# Redesigning a minibinder for CcmA, change by change

The target is the heme ABC exporter ATP-binding protein CcmA from Rhodobacterales.

Target sequence: MDMRVTDLCVARGGLPLLDGVSFALAPGQALILRGPNGSGKTTLLRCLAGLQPARAGQMSFDSESVAYGAHADGLKAQMTVRENLTFWAAVHGLSDIDPALAAFDLVALEQRLAGMLSAGQKRRLGLARLMVTGRPIWLLDEPTVSLDAASVALFAGAV

Starting binder: MSKVRKLKIPGFTEVLEVDPKDKEAFKSVLLDDAIAENIAEYFANYDFSKRVPILIMPKKKHSQ

Predicted complex (target, then binder):
């Protein structure tokens, strides 16, 4: 199924950020959007995920088809890798997380608390979370961010 | 031919379309940092025939 966005208009607090955004993305393709801070990237992703209304335009898909991986909000530091994935699968009425553990090289880490993972391991867990939702469209905000000690503290504080 | 395709979307500096199964092309469009290769490797090994499109918004970290 194609992901199609037509004449989408997006605003933040009444300020138009994007006007007339149109694109289509075929199955199995990735689209990388780059722009300066304040360009409306995060606002666009939130709109596509159904977290805020668009001012205008159409989408060929609904928010139930979208898995949004913008933030650490989905990961619980005091739960194991397996527990985190099981929780998110269950939220979407699913229970099979073993394919996600294998796909993201997390089998050996499954009993590790998420708060004890390295930055790279946390990123793998975040992607595995999207996979266990069973949703076909993935929206990734800043998926290549490197974490240092200060960033880890901020990440943990946000959960 | 289908390595990386540039698109125009108003409001964005650069918009790139790439097949994640093309590991070298996918890695080339992720920001050049220590973990971009790791992410590209995992996406290259995943069966995207069952998934429709992936929208990625990499962070602009440096003087790019």
């Amino acid at each position: 199924m194609d992901m199609r966005v037509t004449d989408l208009c997006v605003a933040r607090g009444g300020l138009p950020l994007l006007d007339g955004v149109s694109f289509a993305l075929a199955p199995g393709q990735a689209l990388i959007l780059r722009g300066p801070n304040g360009s409306g990237k995060t606002t666009l992703l939130r709109c596509l995920a159904g977290l805020q209304p668009a001012r205008a335009g159409q989408m060929s898909f609904d928010s139930e088809s979208v898995a949004y991986g913008a933030h650490a909000d989905g990961l619980k530091a005091q739960m194991t890798v397996r527990e985190n994935l099981t929780f998110w699968a269950a939220v979407h009425g699913l229970s099979d997380i073993d394919p996600a553990l294998a796909a993201f090289d997390l089998v050996a880490l499954e009993q590790r608390l998420a708060g004890m993972l390295s930055a790279g391991q946390k990123r793998r867990l975040g992607l595995a979370r999207l996979m266990v939702t069973g949703r076909p469209i993935w929206l990734l905000d800043e998926p290549t961010v490197s974490l240092d000690a200060a960033s880890v503290a901020l990440f943990a504080g946000a959960v | 031919m289908s390595k990386v395709r540039k698109l125009k979307i108003p409001g964005f500096t650069e918009v790139l379309e790439v097949d994640p199964k093309d590991k070298e092309a996918f890695k080339s469009v992720l920001l050049d940092d220590a973990i971009a290769e790791n992410i590209a490797e995992y996406f290259a090994n995943y069966d995207f025939s069952k998934r429709v499109p992936i929208l990625i918004m990499p962070k602009k970290k440096h003087s790019q």

All structures and binding outcomes here are computed predictions, and none has been measured.

## Glu14Leu, Val52Arg and Leu55Phe

How does the binder take three strand changes?

Prediction: Predicted affinity falls sharply, and no reliable binding geometry emerges. Leucine cannot keep Glu14's salt bridge to target Arg34, and phenylalanine may crowd target Leu31, Leu33 and Leu45, where Leu55 sits. No single change can be blamed.

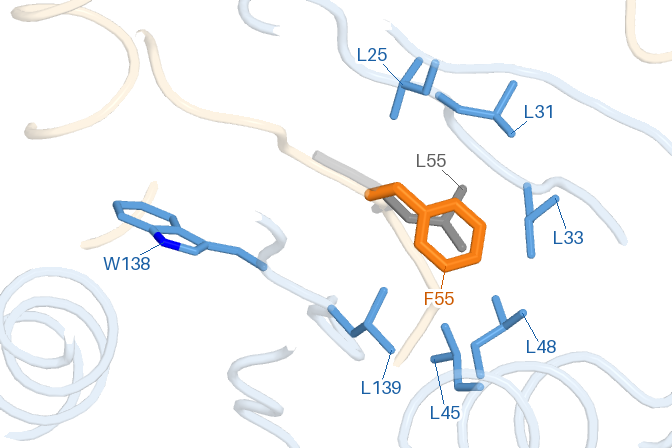
Leu55Phe near target Leu31, Leu33 and Leu45, with the old side chain gray, the new one orange and target residues blue. In every panel, a dashed line is a polar contact in that particular model; the discussion ignores those that don't recur across predictions.

## Glu14Ile and Met57Arg

What if one strand loses a charge and another gains one?

Prediction: The pair is predicted to be strongly deleterious, leaving the binder's placement uncertain. Glu14's salt bridge is again impossible, and arginine may be repelled by target Lys41, which Met57 touches.

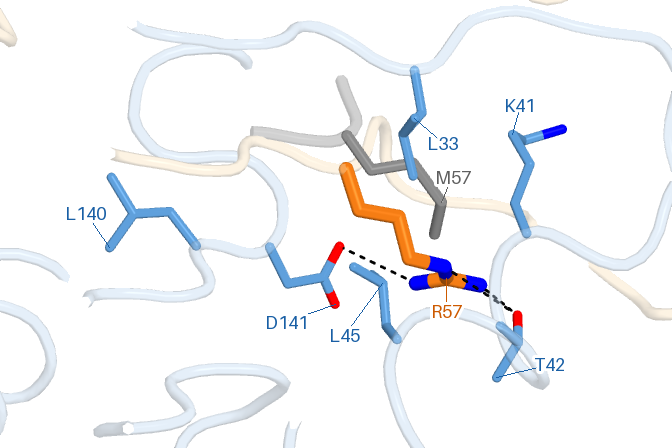
Met57Arg near target Lys41 and Leu45.

## Gly11Thr, Phe43Met and Ile56Val

How do changes to a loop, helix and strand combine?

Prediction: Predicted affinity falls, with no dependable pose. Binder Phe43 and Ile56 rest against target Leu140 and Pro143 respectively, so smaller replacements may weaken hydrophobic packing.

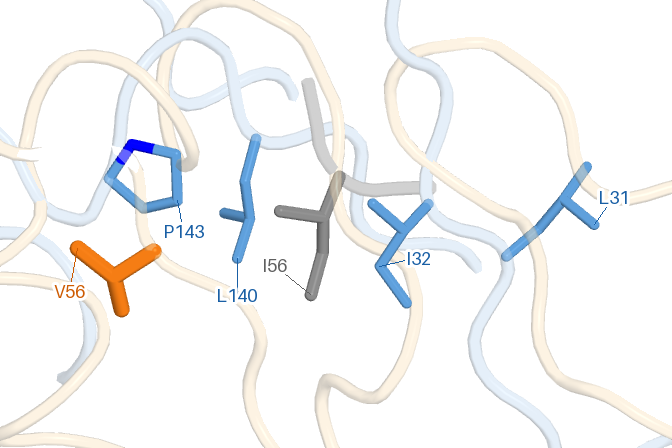
Ile56Val, overlaid on the earlier pose, near target Leu31 and Pro143.

## Ile39Val and Phe43Tyr

Do conservative changes in the second helix matter?

Prediction: They are predicted to be neutral and are not kept. The binder shifts, and these positions lose their contacts with target Thr144 and Leu140. A new salt bridge from binder Asp33 to target Arg34 may compensate.

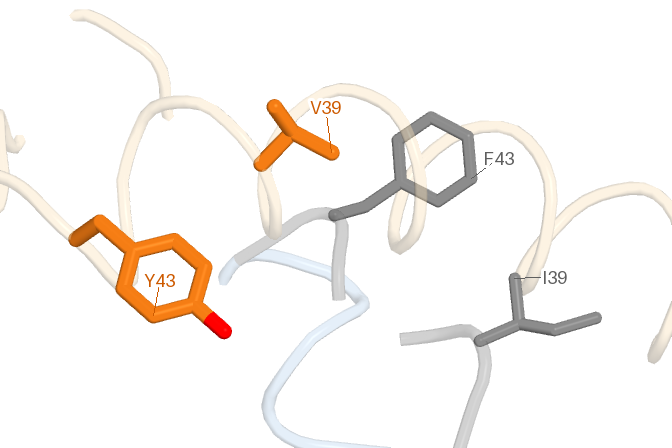
Ile39Val and Phe43Tyr, with the old binder overlaid on the new pose.

## Arg51Thr

What does a short, uncharged residue do just before the third strand?

Prediction: Predicted affinity rises sharply, making this the running best. Threonine gives up arginine's hydrogen bond to target Met131 but keeps the backbone bond to target Gly28 and contact with Trp138. Binder Ile39 and Ile54 gain packing, suggesting that the shorter side chain lets the wider interface settle.

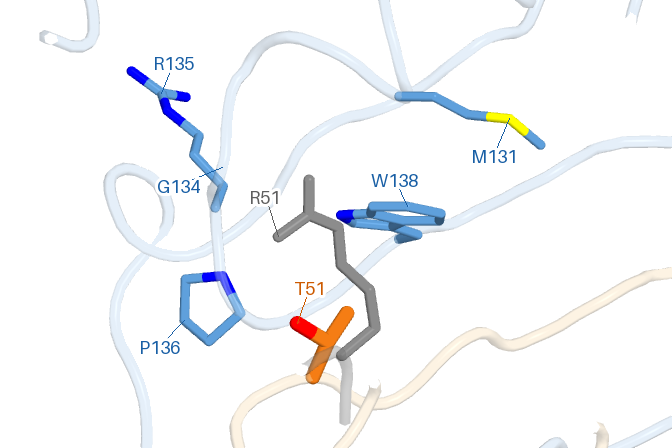
Arg51Thr near target Met131, Pro136 and Trp138.

## Val52Lys and Pro53Leu

What about changing the start of the third strand?

Prediction: The pair is predicted to be beneficial and joins the running best. Lys52 retains valine's backbone pairing and adds a hydrogen bond to target Met1. Leu53 adds a backbone bond to target Gln29 and reaches target Trp138 and Leu140. Unlike proline, leucine has a backbone NH, which plausibly improves strand pairing, though neither change is tested alone.

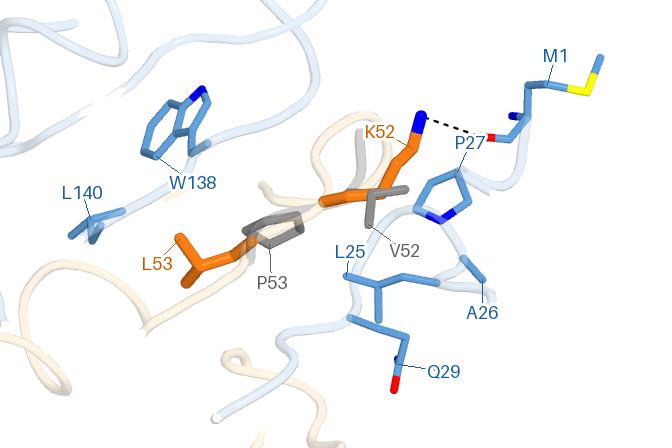
Val52Lys and Pro53Leu near target Met1, Gln29 and Trp138.

## Glu17Asp

Does one methylene group matter in the second strand?

Prediction: Predicted affinity falls steeply. Glu17 lies against target Leu25 and Gln29, whereas aspartate only grazes target Ala30 and Leu31. The charge is unchanged, so reach seems to be what matters.

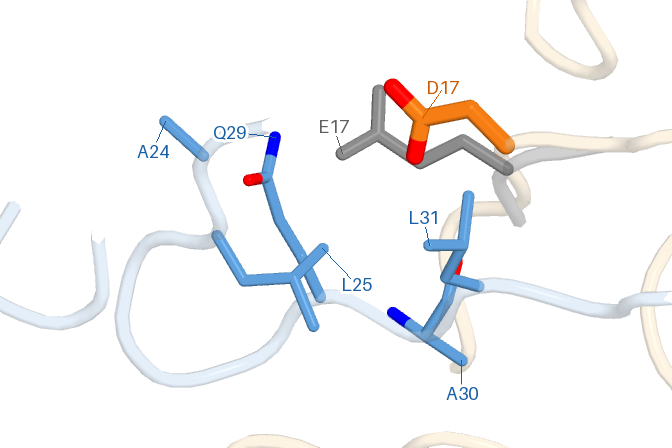
Glu17Asp near target Leu25 and Gln29.

## Tyr42Lys, Phe43Met and Leu55Lys

How do two lysines and a methionine fare?

Prediction: They are predicted to be highly deleterious, and no convincing complex forms. Both original aromatics touch target Phe104. The third strand's pairing has shifted since the start, so Leu55 now meets target Leu140 and Pro143. Burying charge on these nonpolar surfaces is probably costly.

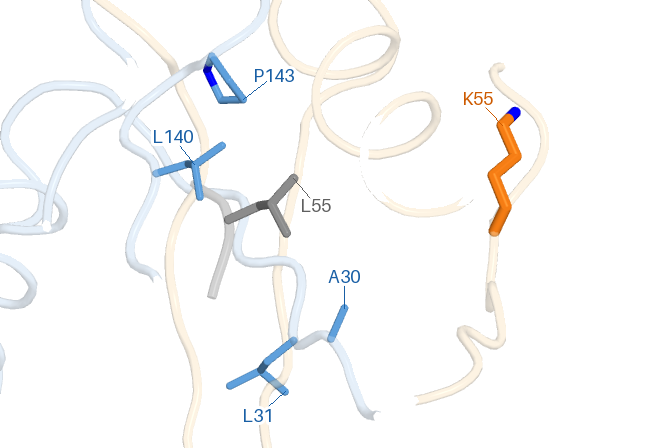
Leu55Lys, overlaid on the earlier pose, near target Leu140 and Pro143.

## Leu53Phe and Lys59Leu

What follows from a ring in the strand and a leucine in the tail?

Prediction: Predicted affinity falls a long way. Phe53 loses leucine's backbone bonds to target Gln29 and Leu31 and most of its packing, suggesting that the ring fits poorly. Position 59 makes little contact before or after.

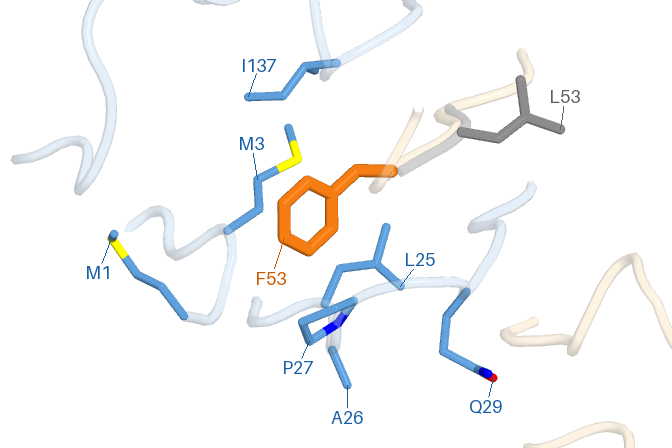
Leu53Phe near target Leu25 and Gln29, with the old binder overlaid on the new pose.

## Thr51Phe and Ile56Gln

What if position 51 turns aromatic and 56 polar?

Prediction: The variant is predicted to be strongly deleterious, with its pose unresolved. Phenylalanine may crowd target Trp138, which Thr51 touches, while glutamine may poorly replace Ile56 against target Leu33 and Leu45.

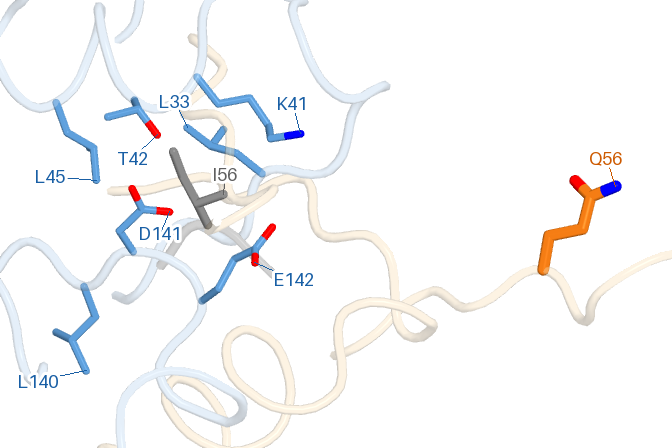
Ile56Gln, overlaid on the earlier pose, near target Leu33 and Leu45.

## Val15Pro

How does the second strand respond to proline?

Prediction: Predicted affinity falls sharply, and the binder cannot be placed reliably. Val15 nestles against target Leu31 and Leu33, between neighbors that bond to the target's backbone. Proline's constrained ring and missing NH likely distort this strand.

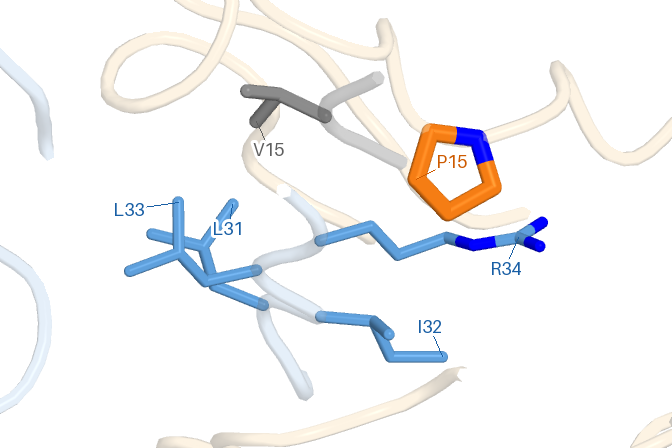
Val15Pro near target Leu31 and Leu33.

## Pro58Arg

What does arginine do at the end of the third strand?

Prediction: Predicted affinity falls. Arginine keeps proline's contact with target Glu142 and bonds to target Asn37, but loses the backbone's hydrogen bond to target Arg34. It also approaches target Lys41, where like charges may repel.

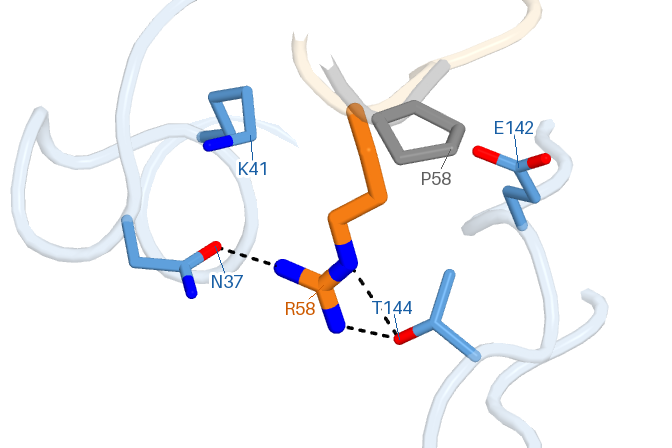
Pro58Arg near target Asn37, Lys41 and Glu142.

## Leu31Gly, Leu55Met and Ile56Ala

What comes of shrinking two binder side chains and making another more flexible?

Prediction: Predicted affinity rises, and all three enter the running best. Met55 adds contact with target Ile32. Ala56 keeps its backbone bonds but leaves target Leu33 and Leu45, and Gly31, in a loop, largely releases target Arg34. Binder Met57 and Lys59 gain backbone bonds to target Gly35, so the changes together may allow longer pairing.

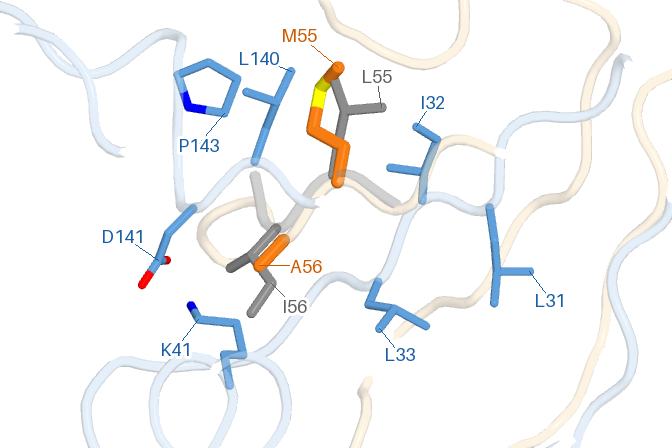
Ile56Ala and Leu55Met near target Ile32, Lys41 and Leu140.

## Pro20Asp

How does aspartate fare in the loop after the second strand?

Prediction: It is predicted to be strongly deleterious. Proline's packing against target Gln29 and Ala30 gives way to a backbone bond with target Gly28, and binder Phe48 stops packing there. Proline's shape and rigidity may be worth more than the new bond.

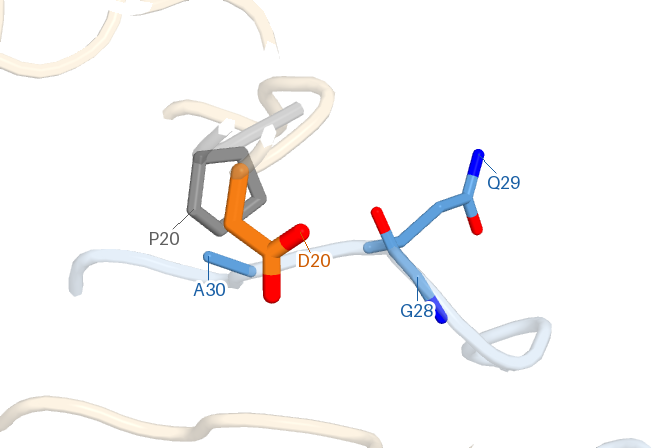
Pro20Asp near target Gly28, Gln29 and Ala30.

## Gly31Asp and Phe48Asp

What happens when two loops gain negative charges?

Prediction: Predicted affinity falls heavily, and the binder repositions. Phe48 sits against target Gly28 and Trp138, whereas Asp48 ends up at target Asn37. Asp31 finds no lasting partner. Losing the aromatic anchor may drive the move.

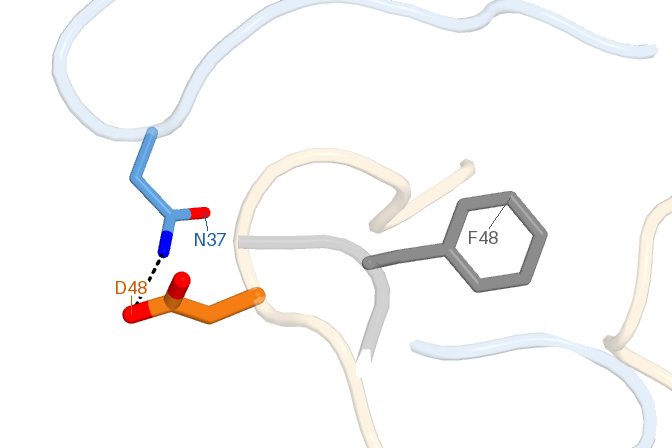
Phe48Asp near target Asn37, with the old binder overlaid on the new pose.

## Leu7Val

Does a smaller hydrophobic residue matter at this loop position?

Prediction: The change is predicted to be neutral, so the running best stands. Valine packs against target Leu31, which leucine only brushes, but the added contact brings no evident gain.

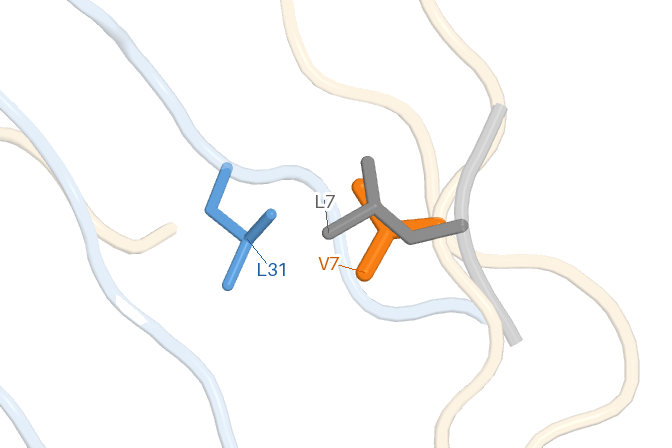
Leu7Val near target Leu31.

## Gly11Arg, Phe26Trp and Lys59His

How do two loop changes combine with a larger ring in the first helix?

Prediction: Predicted affinity falls sharply. Arg11 gains a bond to target Leu17, Trp26 packs more fully against target Ala30 and Ile32, and His59 retains the bond to target Gly35. However, binder Ile9, Phe12 and Glu17 each lose packing, which may outweigh the gains.

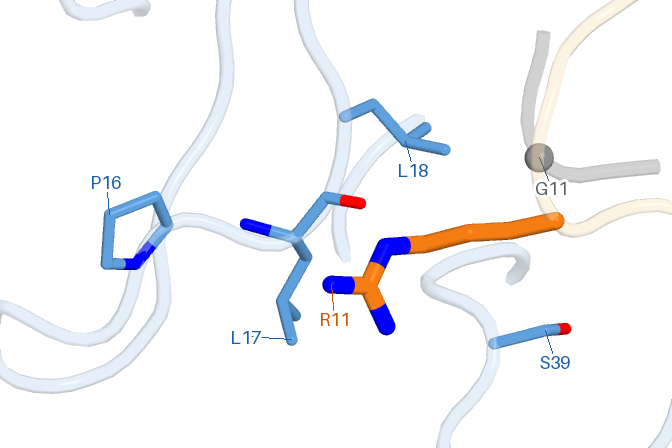
Gly11Arg near target Leu17 and Leu18.

## Gly31Trp and Ala56His

What if two small residues become rings?

Prediction: The pair is predicted to be highly deleterious. Trp31 leans on target Arg34 and His56 adds a bond to target Asp141, but binder residues 57 to 59 lose their backbone bonds to target Arg34 and Gly35. The extra bulk may displace the strand's end.

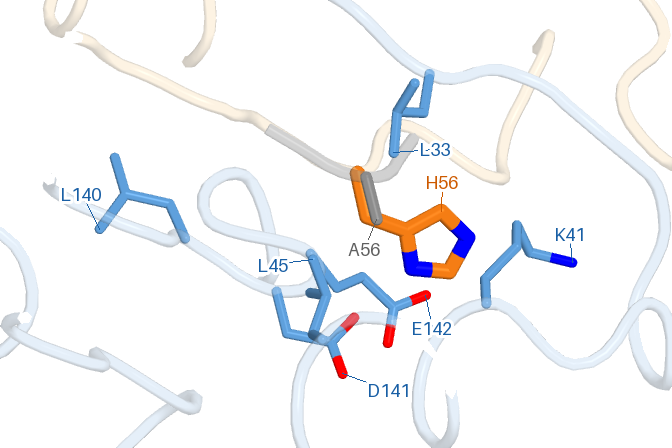
Ala56His near target Lys41 and Asp141.

## The design with Leu31Gly, Arg51Thr, Val52Lys, Pro53Leu, Leu55Met and Ile56Ala

The overall best carries these six changes. Its predicted affinity is far above the starting binder's, and its interface is modelled with confidence.

Final binder: MSKVRKLKIPGFTEVLEVDPKDKEAFKSVLGDDAIAENIAEYFANYDFSKTKLIMAMPKKKHSQ

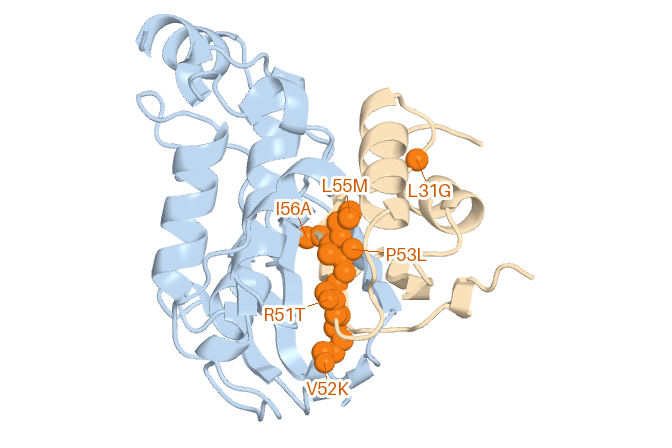
The final complex, with the target pale blue, the binder pale orange and changed side chains as orange spheres.

## What CcmA wants from a binder

The predictions favor strands that pair with the target's backbone. Binder residues 13 to 18 follow target Ala30 to Arg34, while binder residues 52 to 59 bond along both target Gln29 to Gly35 and Pro136 to Glu142.

On the binder's strands, the favored side chains are an acid at 14 for target Arg34, valine at 15, glutamate's reach at 17, and aliphatic or flexible hydrophobes at 53 to 55 and 57. Compact threonine at 51 is the only gain traced to a single change. Lys52, Leu53, Met55 and the small Gly31 and Ala56 are supported only in combination. Binder Phe12, Tyr42, Phe43 and Phe48 supply aromatic packing, and proline is preferred over aspartate at 20.

The predictions argue against proline at 15, a shorter acid at 17 and positive charge near target Lys41. Less directly, they disfavor charges on hydrophobic patches and bulk that wins side-chain contacts at the expense of backbone pairing.